# Editing an antibody Fv against a DUF4252 protein

The target is a bacterial DUF4252 domain-containing protein: MKLNALILTIAMLPAVAAGAQEGLSVNGLFNGPYRDNVHATETVISGSGLQEYNLSVYHSLTLSGMSDEVPVFEAAVLKDAAGALDKEVAFRNGRLYYGYYTLKPMSDGELNRYLFYLNQHAVGKDKLILIYIEGKAGRADVKKMLKK

The starting antibody Fv is: VH: DVQLQESGPSLVKPSQTLSLTCSVTGDSVSSDDWSWIRKFPGNRLEYMGYVSSSGKKYYNPSLKSRISITRDTSKNQYYLDLNSVTTEDTATYYCANDDLEYWGQGTLVTVSA VL: DIVLTQSPATLSVTPGNSVSLSCRASQSVIDFLHWYQQKSHESPRLLIKFADDLASGIPSRFSGSGSGTDFTLSINSVETEDFGMYFCQQSFEVPFTFGGGTKLEIK

Folding the sequences together gives this model.
């Protein structure tokens, strides 16, 4: 999936994401050891750049060639996806390949939270993709954005 | 402005190795995954394999070890080698990027004695 | 391997009318299903990605729908430049596979 059009917005803000994935196991991945890694790409978008999409947070982390990290990412995703309101998943050879989850809402109940996971190592490619999305947009609209 | 162009022989004899080059412009060969696809007479398309941005490779099992896909980042090219060809390998060969959005023009390779 | 079955094999239509082309997968591909057009002596042209996302530069008379195993490409008000071959392709599982194609021809 390519999100280049969303990435081009000048309204990208420094990560005010200390609470974006709060309460989730994936928080440790987004705010962990990969930010300085040359094989990791991080994209954080918030504020006015997302308002036309009815979103508040977009946080993407992509690892290239780091297949040893797959178990840690998969474990965090599956833990956070426990109790998801909706999911679309596929496994390959016993490992999570694709996951698109509607997580339980935040404590105020007004913002939807979504988690997207793609393990390309399952098909012999070398990217591991994790995306956290938060906002008022519905599941179908978020999926449409991810396809771009 | 990604552009791909196939080059290589149009005629190959049975049992020889078919070797094709894809020249890429507008993107770096090391920044994406790159594919080979072929179209047989009769409009059947077959995905042959790819080389990833890190140099990992996937080959369609239907080609049984006959296939090799390699790249040369200094020339911004990637290559198809298909060994031990038969007349059943006669097809138009395409190079394409990862999501099959950008395709080369295609090159017809005929395998004939 | 995931088999994609396209129907009909040939579809004859008068320009201005609308058509639907079918692609069925032998197992779920979720929405990892893409549509291509190929005219004589040209390379395939991506029309629809991920079942229903219109590719850049493609006219809005093309649309896609479906998920899982059943997918449809729709062309509203067919124009003369739309005649040619149409293929579906799945990217859910290796080897990636193509359907056998539907030929869209003038009636």
């Amino acid at each position: 999936m390519k999100l280049n059009a969303l990435i081009l917005t000048i309204a990208m803000l420094p990560a005010v994401a200390a609470g974006a994935q709060e309460g989730l196991s994936v928080n440790g991945l987004f705010n962990g050891p990969y930010r300085d890694n040359v094989h990791a790409t991080e994209t954080v978008i918030s504020g006015s750049g997302l308002q036309e999409y009815n979103l508040s947070v977009y946080h993407s982390l992509t690892l290239s060639g780091m297949s040893d990290e797959v178990p840690v990412f998969e474990a965090a995703v599956l833990k956070d996806a426990a109790g998801a309101l909706d999911k679309e998943v596929a496994f390959r050879n016993g490992r999570l390949y694709y996951g698109y989850y509607t997580l339980k809402p935040m404590s105020d109940g007004e913002l939807n939270r979504y988690l997207f996971y793609l393990n390309q190592h399952a098909v012999g490619k070398d990217k591991l993709i994790l995306i956290y999305i938060e906002g008022k947009a519905g599941r179908a609209d978020v999926k449409k954005m991810l396809k771009k | 402005d990604v552009q791909l162009q196939e080059s290589g022989p149009s005629l190959v004899k049975p049992s020889q190795t078919l070797s094709l080059t894809c020249s890429v412009t507008g993107d770096s060969v090391s920044s994406d995954d790159w594919s080979w696809i072929r179209k047989f007479p009769g409009n059947r398309l077959e995905y042959m394999g790819y080389v990833s941005s890190s140099g990992k490779k996937y080959y369609n099992p239907s080609l049984k070890s006959r296939i090799s896909i390699t790249r040369d980042t200094s020339k911004n090219q990637y290559y198809l080698d298909l060994n031990s060809v038969t007349t059943e390998d006669t097809a138009t060969y395409y190079c394409a990027n990862d999501d099959l959005e950008y395709w080369g023009q295609g090159t017809l390779v005929t395998v004939s004695a | 391997d995931i088999v994609l079955t396209q129907s009909p094999a040939t579809l004859s239509v008068t320009p201005g009318n609308s058509v639907s082309l079918s692609c069925r997968a032998s197992q779920s591909v979720i929405d990892f299903l893409h549509w291509y057009q190929q005219k004589s002596h040209e390379s395939p042209r991506l029309l629809i990605k991920f079942a229903d996302d219109l590719a850049s530069g493609i006219p809005s008379r093309f649309s896609g729908s479906g998920s899982g195993t059943d997918f449809t490409l729709s062309i509203n008000s067919v124009e003369t430049e739309d005649f040619g071959m149409y293929f579906c392709q799945q990217s859910f599982e290796v080897p990636f596979t193509f359907g056998g194609g539907t030929k869209l021809e003038i009636k």

All structures and binding effects here are computed, and only experiments could confirm them.

## The light-chain loops and CDR-H3

The first trial is L:p.Ser91Asp + L:p.Phe96Tyr. (H: and L: mark the binder's sequentially numbered heavy and light chains; target residues have no prefix.) L:Ser91 only grazes Tyr97, and L:Phe96 just reaches Lys125. True or false: the pair weakens binding?

False, predicted binding strengthens, and this variant becomes the template, the best design so far and the base for further edits. L:Asp91 brushes Met1 and Tyr97, while L:Tyr96 hydrogen-bonds to Lys125. The added hydroxyl plausibly helps, though the trial cannot separate the edits.

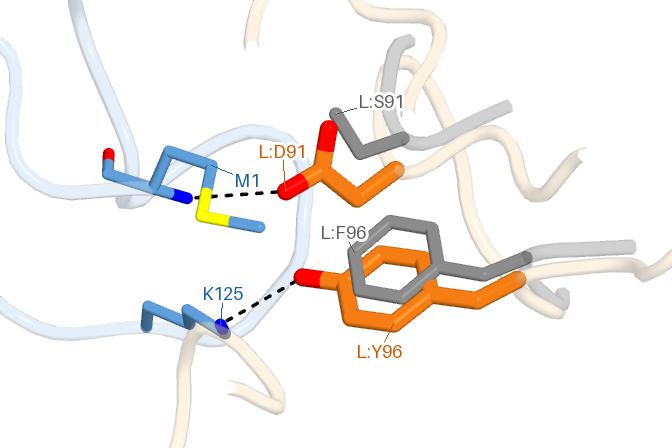
L:p.Ser91Asp + L:p.Phe96Tyr near Met1 and Lys125, with old side chains gray, new ones orange and target residues blue. The close-ups each come from a single predicted structure, whose polar contacts are dashed; the text goes by what most predictions agree on, which may be fewer bonds.

L:Phe92 rests against Ala90 and Tyr97, with a backbone hydrogen bond to the latter, and L:Val94 skims Val123. In what direction, if any, does L:p.Phe92Arg + L:p.Val94Ser move binding?

Sharply downward in the prediction, with no reliable bound structure to inspect. Both edits put polar groups opposite largely nonpolar residues, which may be the cost.

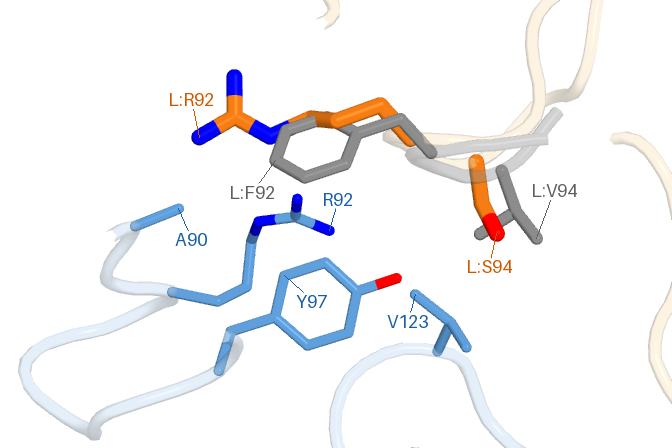
L:p.Phe92Arg + L:p.Val94Ser laid onto the template's pose, near Ala90, Arg92, Tyr97 and Val123.

H:Asp98 forms a salt bridge with Lys125. L:Phe50 lies against Met1, Leu3 and Lys147, making a backbone hydrogen bond to that lysine. Does H:p.Asp98Tyr + L:p.Phe50Tyr hurt or help?

It hurts predicted binding badly, and the antibody's placement becomes uncertain. Losing a charge pair is a reasonable suspect, but the extra hydroxyl at L:50 could also contribute.

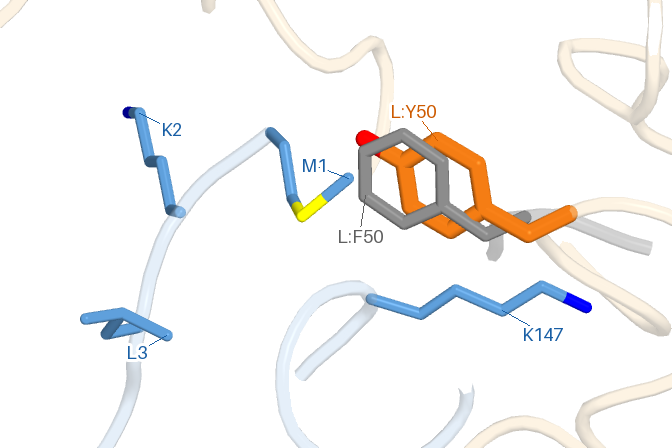
L:p.Phe50Tyr beside Met1, Lys2, Leu3 and Lys147.

L:Ile30 sits against Glu88 and Tyr98, and L:His34 against Met1. Is the L:p.Ile30Tyr + L:p.His34Tyr variant a worse binder than the template?

Yes, it is predicted to be far worse. No dependable complex emerges, so crowding by the larger side chains is only a guess.

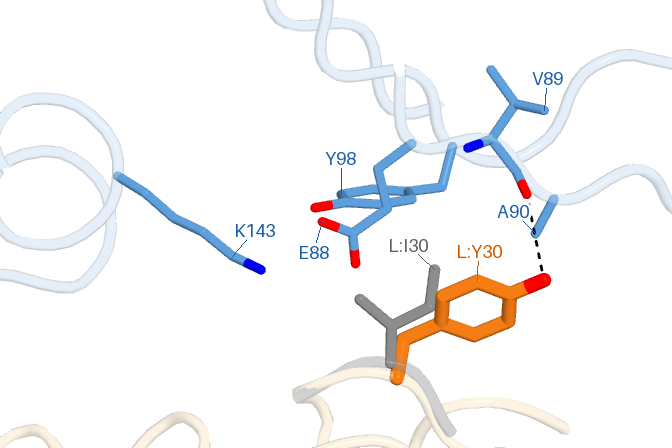
L:p.Ile30Tyr among Glu88, Ala90, Tyr98 and Lys143.

## CDR-L3 and CDR-H2

L:p.Phe92Ser removes the ring that covers Ala90 and Tyr97. True or false: this edit makes the antibody a weaker binder?

True, it becomes much weaker in the model. L:Ser92 keeps the backbone bond to Tyr97 and hydrogen-bonds to Arg92, while L:Ile30 and L:Phe32 pick up Ala90 and Tyr97. However, the bonds from L:Tyr96 to Lys125 and H:Tyr50 to Val123 disappear. In this setting, the gains apparently fall short of the losses.

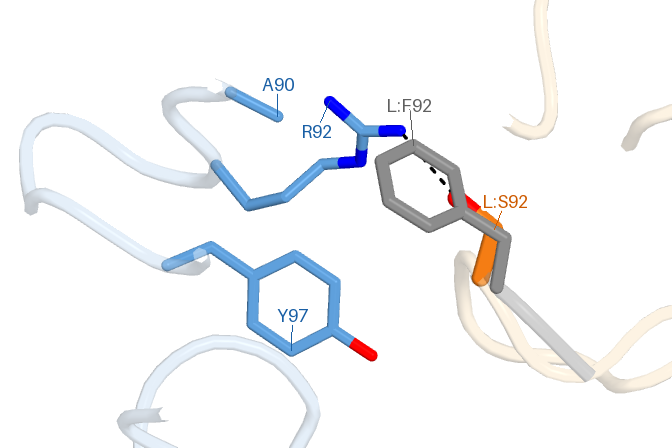
L:p.Phe92Ser with Ala90, Arg92 and Tyr97.

L:p.Phe92Ile replaces the same ring with a branched hydrophobic side chain. Which way, if at all, does binding move?

Computed binding falls steeply. L:Ile92 retains both the packing and the backbone bond at Tyr97 but loses Ala90, and H:Tyr50 again loses its bond to Val123. Hydrophobicity alone seems unable to reproduce the ring's fit.

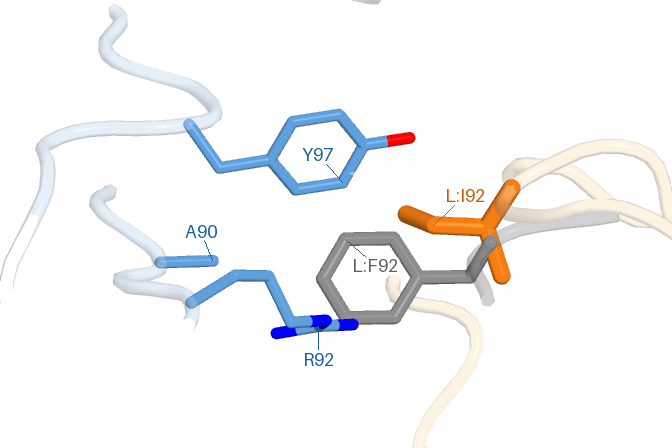
L:p.Phe92Ile facing Ala90, Arg92 and Tyr97.

H:Lys56 makes only glancing contact with His121, Gly124 and Lys125, as L:Val94 does with Val123. Would you say H:p.Lys56His + L:p.Val94Met hurts or helps?

It helps predicted binding, and both edits join the template. H:His56 hydrogen-bonds to the Gly124 backbone and leans on Lys125 and Asp126, while L:Met94 settles against Val123 and Lys125. Nearby, H:Asp33 gains a salt bridge to Lys127 and H:Ser52 a hydrogen bond to Asp126. A closer fit around this target loop probably explains the gain, though each edit's share is unknown.

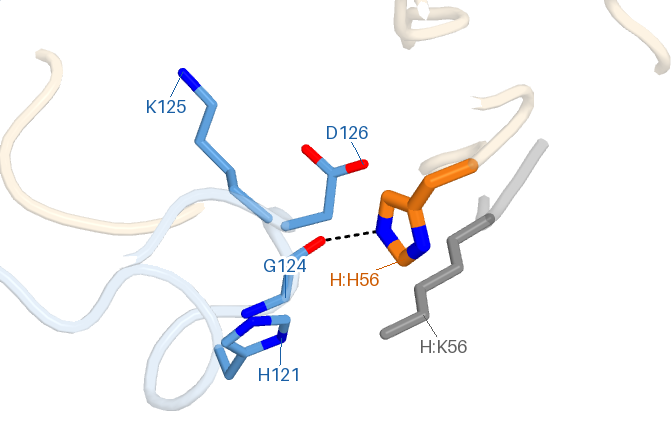
H:p.Lys56His beside His121, Gly124, Lys125 and Asp126.

## Charged positions on the light chain

In CDR-L2, L:Asp52 forms a salt bridge with Lys147, on a target helix. Does the L:p.Asp52Lys variant bind worse than the template?

Yes, far worse by prediction, with no trustworthy binding arrangement. Reversing the charge likely turns attraction to Lys147 into repulsion.

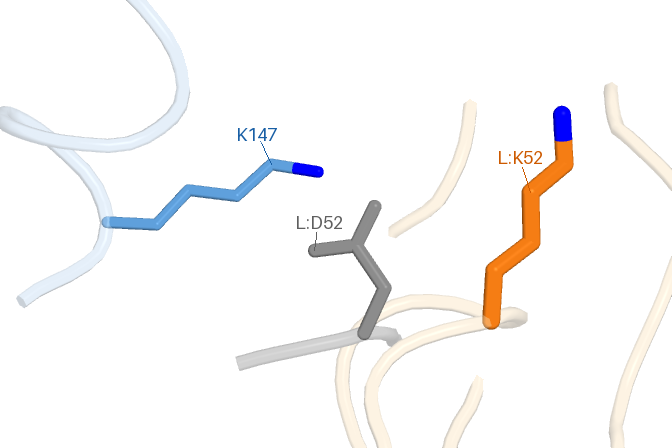
L:p.Asp52Lys opposite Lys147.

L:Asp91 now rests on Met1, while L:Glu93 pairs with Arg92 and touches Val123. True or false: L:p.Asp91Ser + L:p.Glu93Gln weakens binding?

True, and the predicted loss is large. L:Ser91 has no lasting target contact. L:Gln93 keeps Val123 but trades the Arg92 salt bridge for a hydrogen bond, and H:His56 loses its bond to Gly124. Removing two negative charges may be costly against such a basic site.

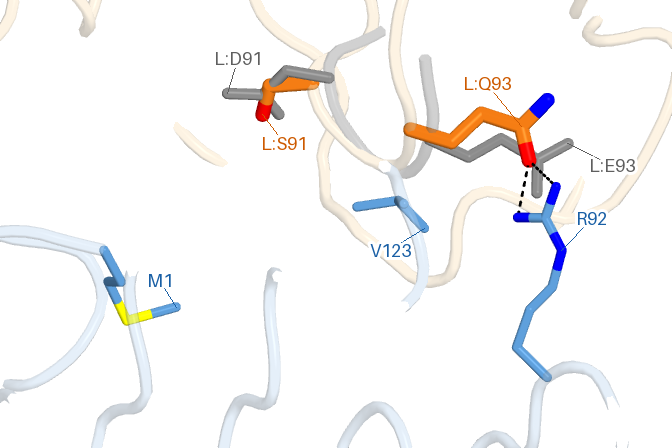
L:p.Asp91Ser + L:p.Glu93Gln with Met1, Arg92 and Val123.

The framework residue L:Lys49 lightly brushes Lys147 and Lys148. In what direction, if any, does L:p.Lys49Val shift binding?

Downward, according to the model. L:Val49 makes no consistent target contact, and neighbouring L:Asp53 loses its salt bridge to Lys148. The framework lysine may therefore matter indirectly, by positioning CDR-L2.

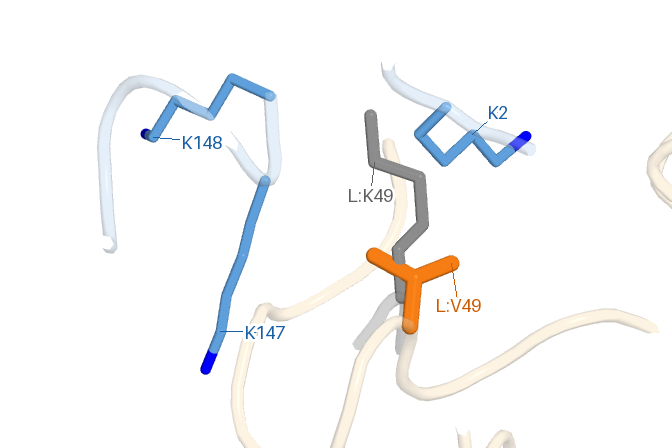
L:p.Lys49Val near Lys2, Lys147 and Lys148.

L:Asp53 itself lies against Lys147 and Lys148, besides making that salt bridge. Does L:p.Asp53Phe hurt or help?

It helps computed binding and enters the template. L:Phe53 gives up the charge pair but spreads across Lys144, Lys147 and Lys148. Lysine carries its charge at the end of a long hydrocarbon stem, and these clustered stems probably offer a good surface for a ring.

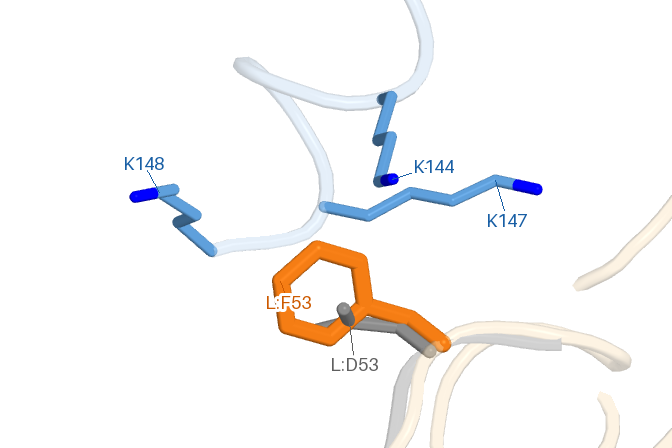
L:p.Asp53Phe against Lys144, Lys147 and Lys148.

## The target's strands and the Asp126 loop

H:Ser53 hydrogen-bonds to Lys127, L:Ile30 contacts Glu88 and Tyr98, and L:Phe32 also meets Tyr98. Is H:p.Ser53Asp + L:p.Ile30Met + L:p.Phe32Met worse at binding than the template?

No, it is predicted to be about equivalent, and the template stays. H:Asp53 gains a salt bridge to Lys127 and a hydrogen bond to Ser64, but sits near the similarly charged Asp126. L:Met30 adds Ala90, whereas L:Met32 leaves Tyr98 and only grazes Tyr97. Gains and losses may cancel.

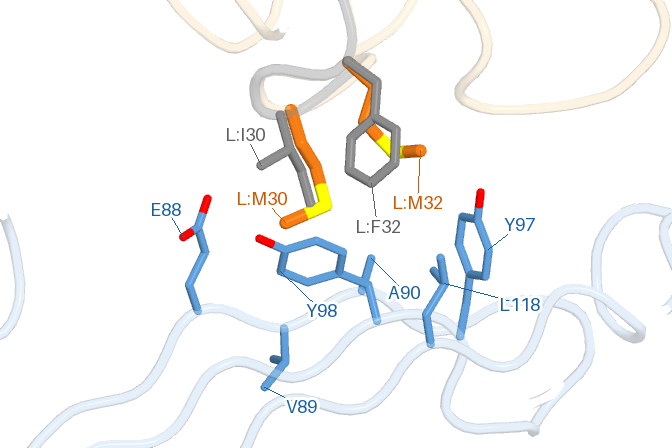
L:p.Ile30Met + L:p.Phe32Met among Glu88, Ala90, Tyr97, Tyr98 and Leu118.

H:Ser54 hydrogen-bonds to Asp126, and L:Phe92 now covers Arg92 as well as Ala90 and Tyr97. True or false: H:p.Ser54Gly + L:p.Phe92Ile gives a weaker binder?

True, expected binding weakens. H:Gly54 has no hydroxyl and scarcely reaches Asp126, while L:Ile92 holds only Tyr97. Both losses plausibly count, despite new contacts between H:Asp99 and Lys2.

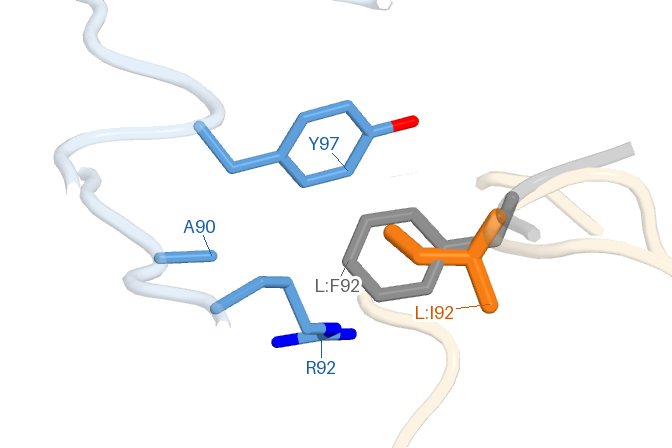
L:p.Phe92Ile next to Ala90, Arg92 and Tyr97.

H:His56 engages Gly124 and Asp126, L:Phe53 lies across the lysine cluster, and L:Phe92 spans Ala90, Arg92 and Tyr97. Which way, if any, does H:p.His56Lys + L:p.Phe53Asp + L:p.Phe92Asp move binding?

Predicted binding goes down. L:Asp92 forms a salt bridge with Arg92 and hydrogen bonds with Tyr97, and L:Asp53 pairs with Lys148 again. Yet the Gly124 bond, the Lys144 contact and the bridge from H:Asp98 to Lys125 all vanish. Undoing earlier edits may explain the decline, so the effect of L:Asp92 itself remains unclear.

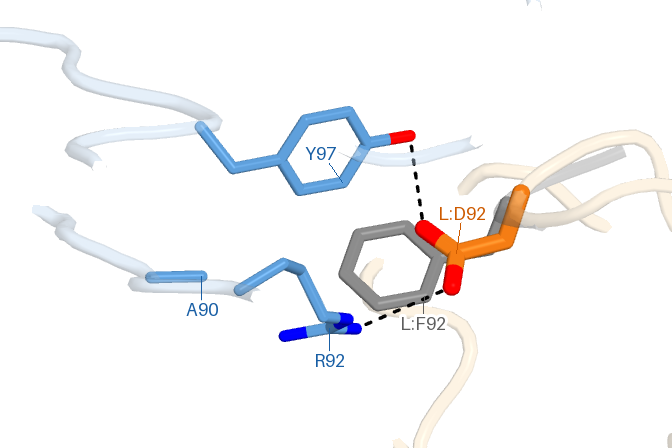
L:p.Phe92Asp with Ala90, Arg92 and Tyr97.

H:Ser52 hydrogen-bonds to Asp126. Is the H:p.Ser52Lys variant, which offers that acid a positive charge, a worse binder than the template?

Yes, it is predicted to be much worse, and the complex cannot be modelled with confidence. Lysine may be too long for the space, or may be repelled by the flanking Lys125 and Lys127.

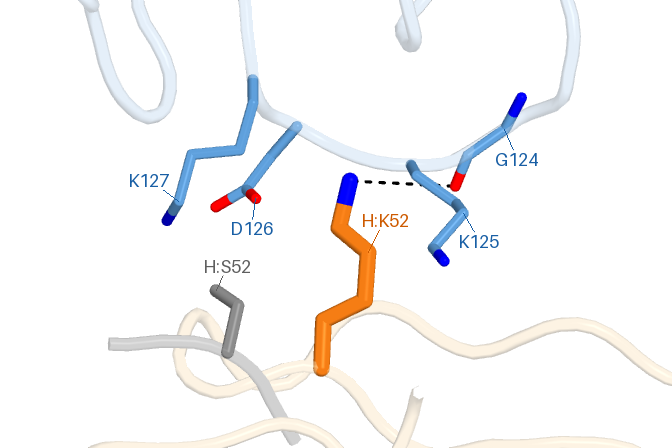
H:p.Ser52Lys beside Gly124, Lys125, Asp126 and Lys127.

## The light chain at Lys147 and Arg92

L:Asp31 forms salt bridges with Lys143 and Lys147, and L:Asp52 also pairs with Lys147. Does L:p.Asp31Arg + L:p.Asp52Asn hurt or help?

It greatly hurts predicted binding, leaving no credible bound structure. Reversing one charge and neutralizing the other probably removes much of the attraction to this helix.

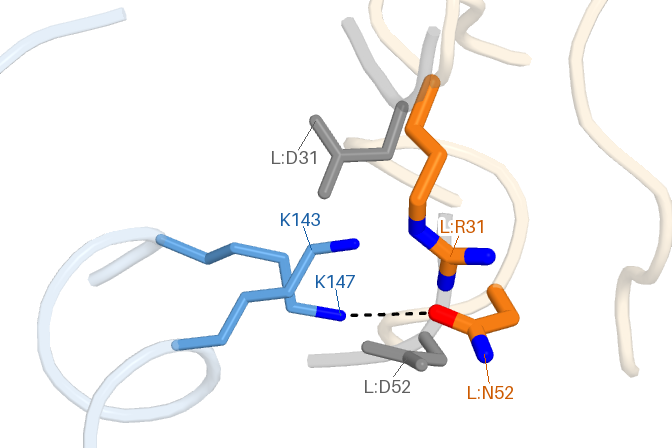
L:p.Asp31Arg + L:p.Asp52Asn opposite Lys143 and Lys147.

L:Ser28 has no stable target contact, L:Phe92 covers Ala90, Arg92 and Tyr97, and L:Glu93 pairs with Arg92 while touching Val123. True or false: L:p.Ser28Ala + L:p.Phe92Ser + L:p.Glu93Asp weakens binding?

False, modelled binding strengthens, and all three edits are kept. Arg92 loses its salt bridge but gains a backbone hydrogen bond with L:Ala28 and another hydrogen bond with L:Ser92, which retains the Tyr97 backbone bond. L:Asp93 stays on Val123, and L:Ile30 shifts from Glu88 onto Ala90 and Tyr97.

L:p.Phe92Ser alone is strongly disfavored in an earlier template, so its effect seems to depend on the companion edits or those adopted in between. Several new contacts appear in both cases, so contacts do not fully explain the difference.

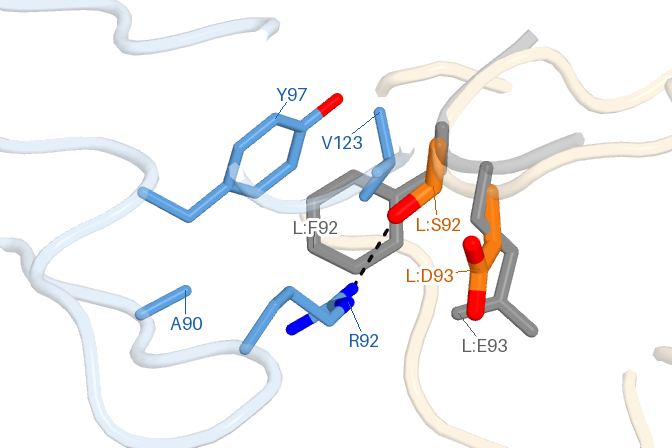
L:p.Phe92Ser + L:p.Glu93Asp near Ala90, Arg92, Tyr97 and Val123.

## The whole interface

That variant is the best overall, with far better predicted binding than the start: VH: DVQLQESGPSLVKPSQTLSLTCSVTGDSVSSDDWSWIRKFPGNRLEYMGYVSSSGHKYYNPSLKSRISITRDTSKNQYYLDLNSVTTEDTATYYCANDDLEYWGQGTLVTVSA VL: DIVLTQSPATLSVTPGNSVSLSCRASQAVIDFLHWYQQKSHESPRLLIKFADFLASGIPSRFSGSGSGTDFTLSINSVETEDFGMYFCQQDSDMPYTFGGGTKLEIK

It carries H:p.Lys56His + L:p.Ser28Ala + L:p.Asp53Phe + L:p.Ser91Asp + L:p.Phe92Ser + L:p.Glu93Asp + L:p.Val94Met + L:p.Phe96Tyr.

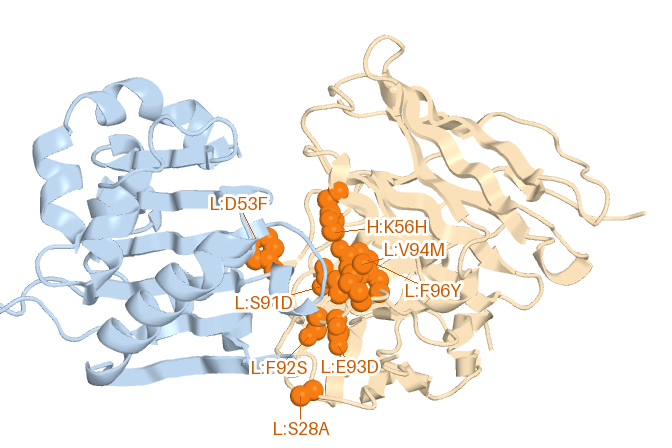
The final complex, with the target pale blue, the binder pale orange and side chains that differ from the start as orange spheres.

The predictions favor a binder that uses both parts of the target's lysines. Acids at L:31 and L:52 meet the charges of Lys143 and Lys147, while phenylalanine at L:53 lies across Lys144, Lys147 and Lys148, perhaps supported by L:Lys49.

From Val123 to Lys127, the favored design offers acids at H:33 and H:98, small hydroxyl side chains at H:52 and H:54, hydrogen bonds from H:His56 and L:Tyr96, and flexible nonpolar packing from L:Met94. Most of these preferences rest on combined edits or modelled contacts alone.

Over Ala90, Tyr97 and Tyr98, it keeps hydrophobic cover from L:Ile30 and L:Phe32, with acids nearby at L:91 and L:93. At L:92, phenylalanine beats both single replacements tried, and serine comes out ahead only alongside L:Ala28 and L:Asp93.

The predictions argue against stripping acids from the light chain, except at L:53, and against introducing lysine at L:52 or H:52. They also disfavor the paired edits that put arginine at L:31 or bulky tyrosine at L:30 or H:98.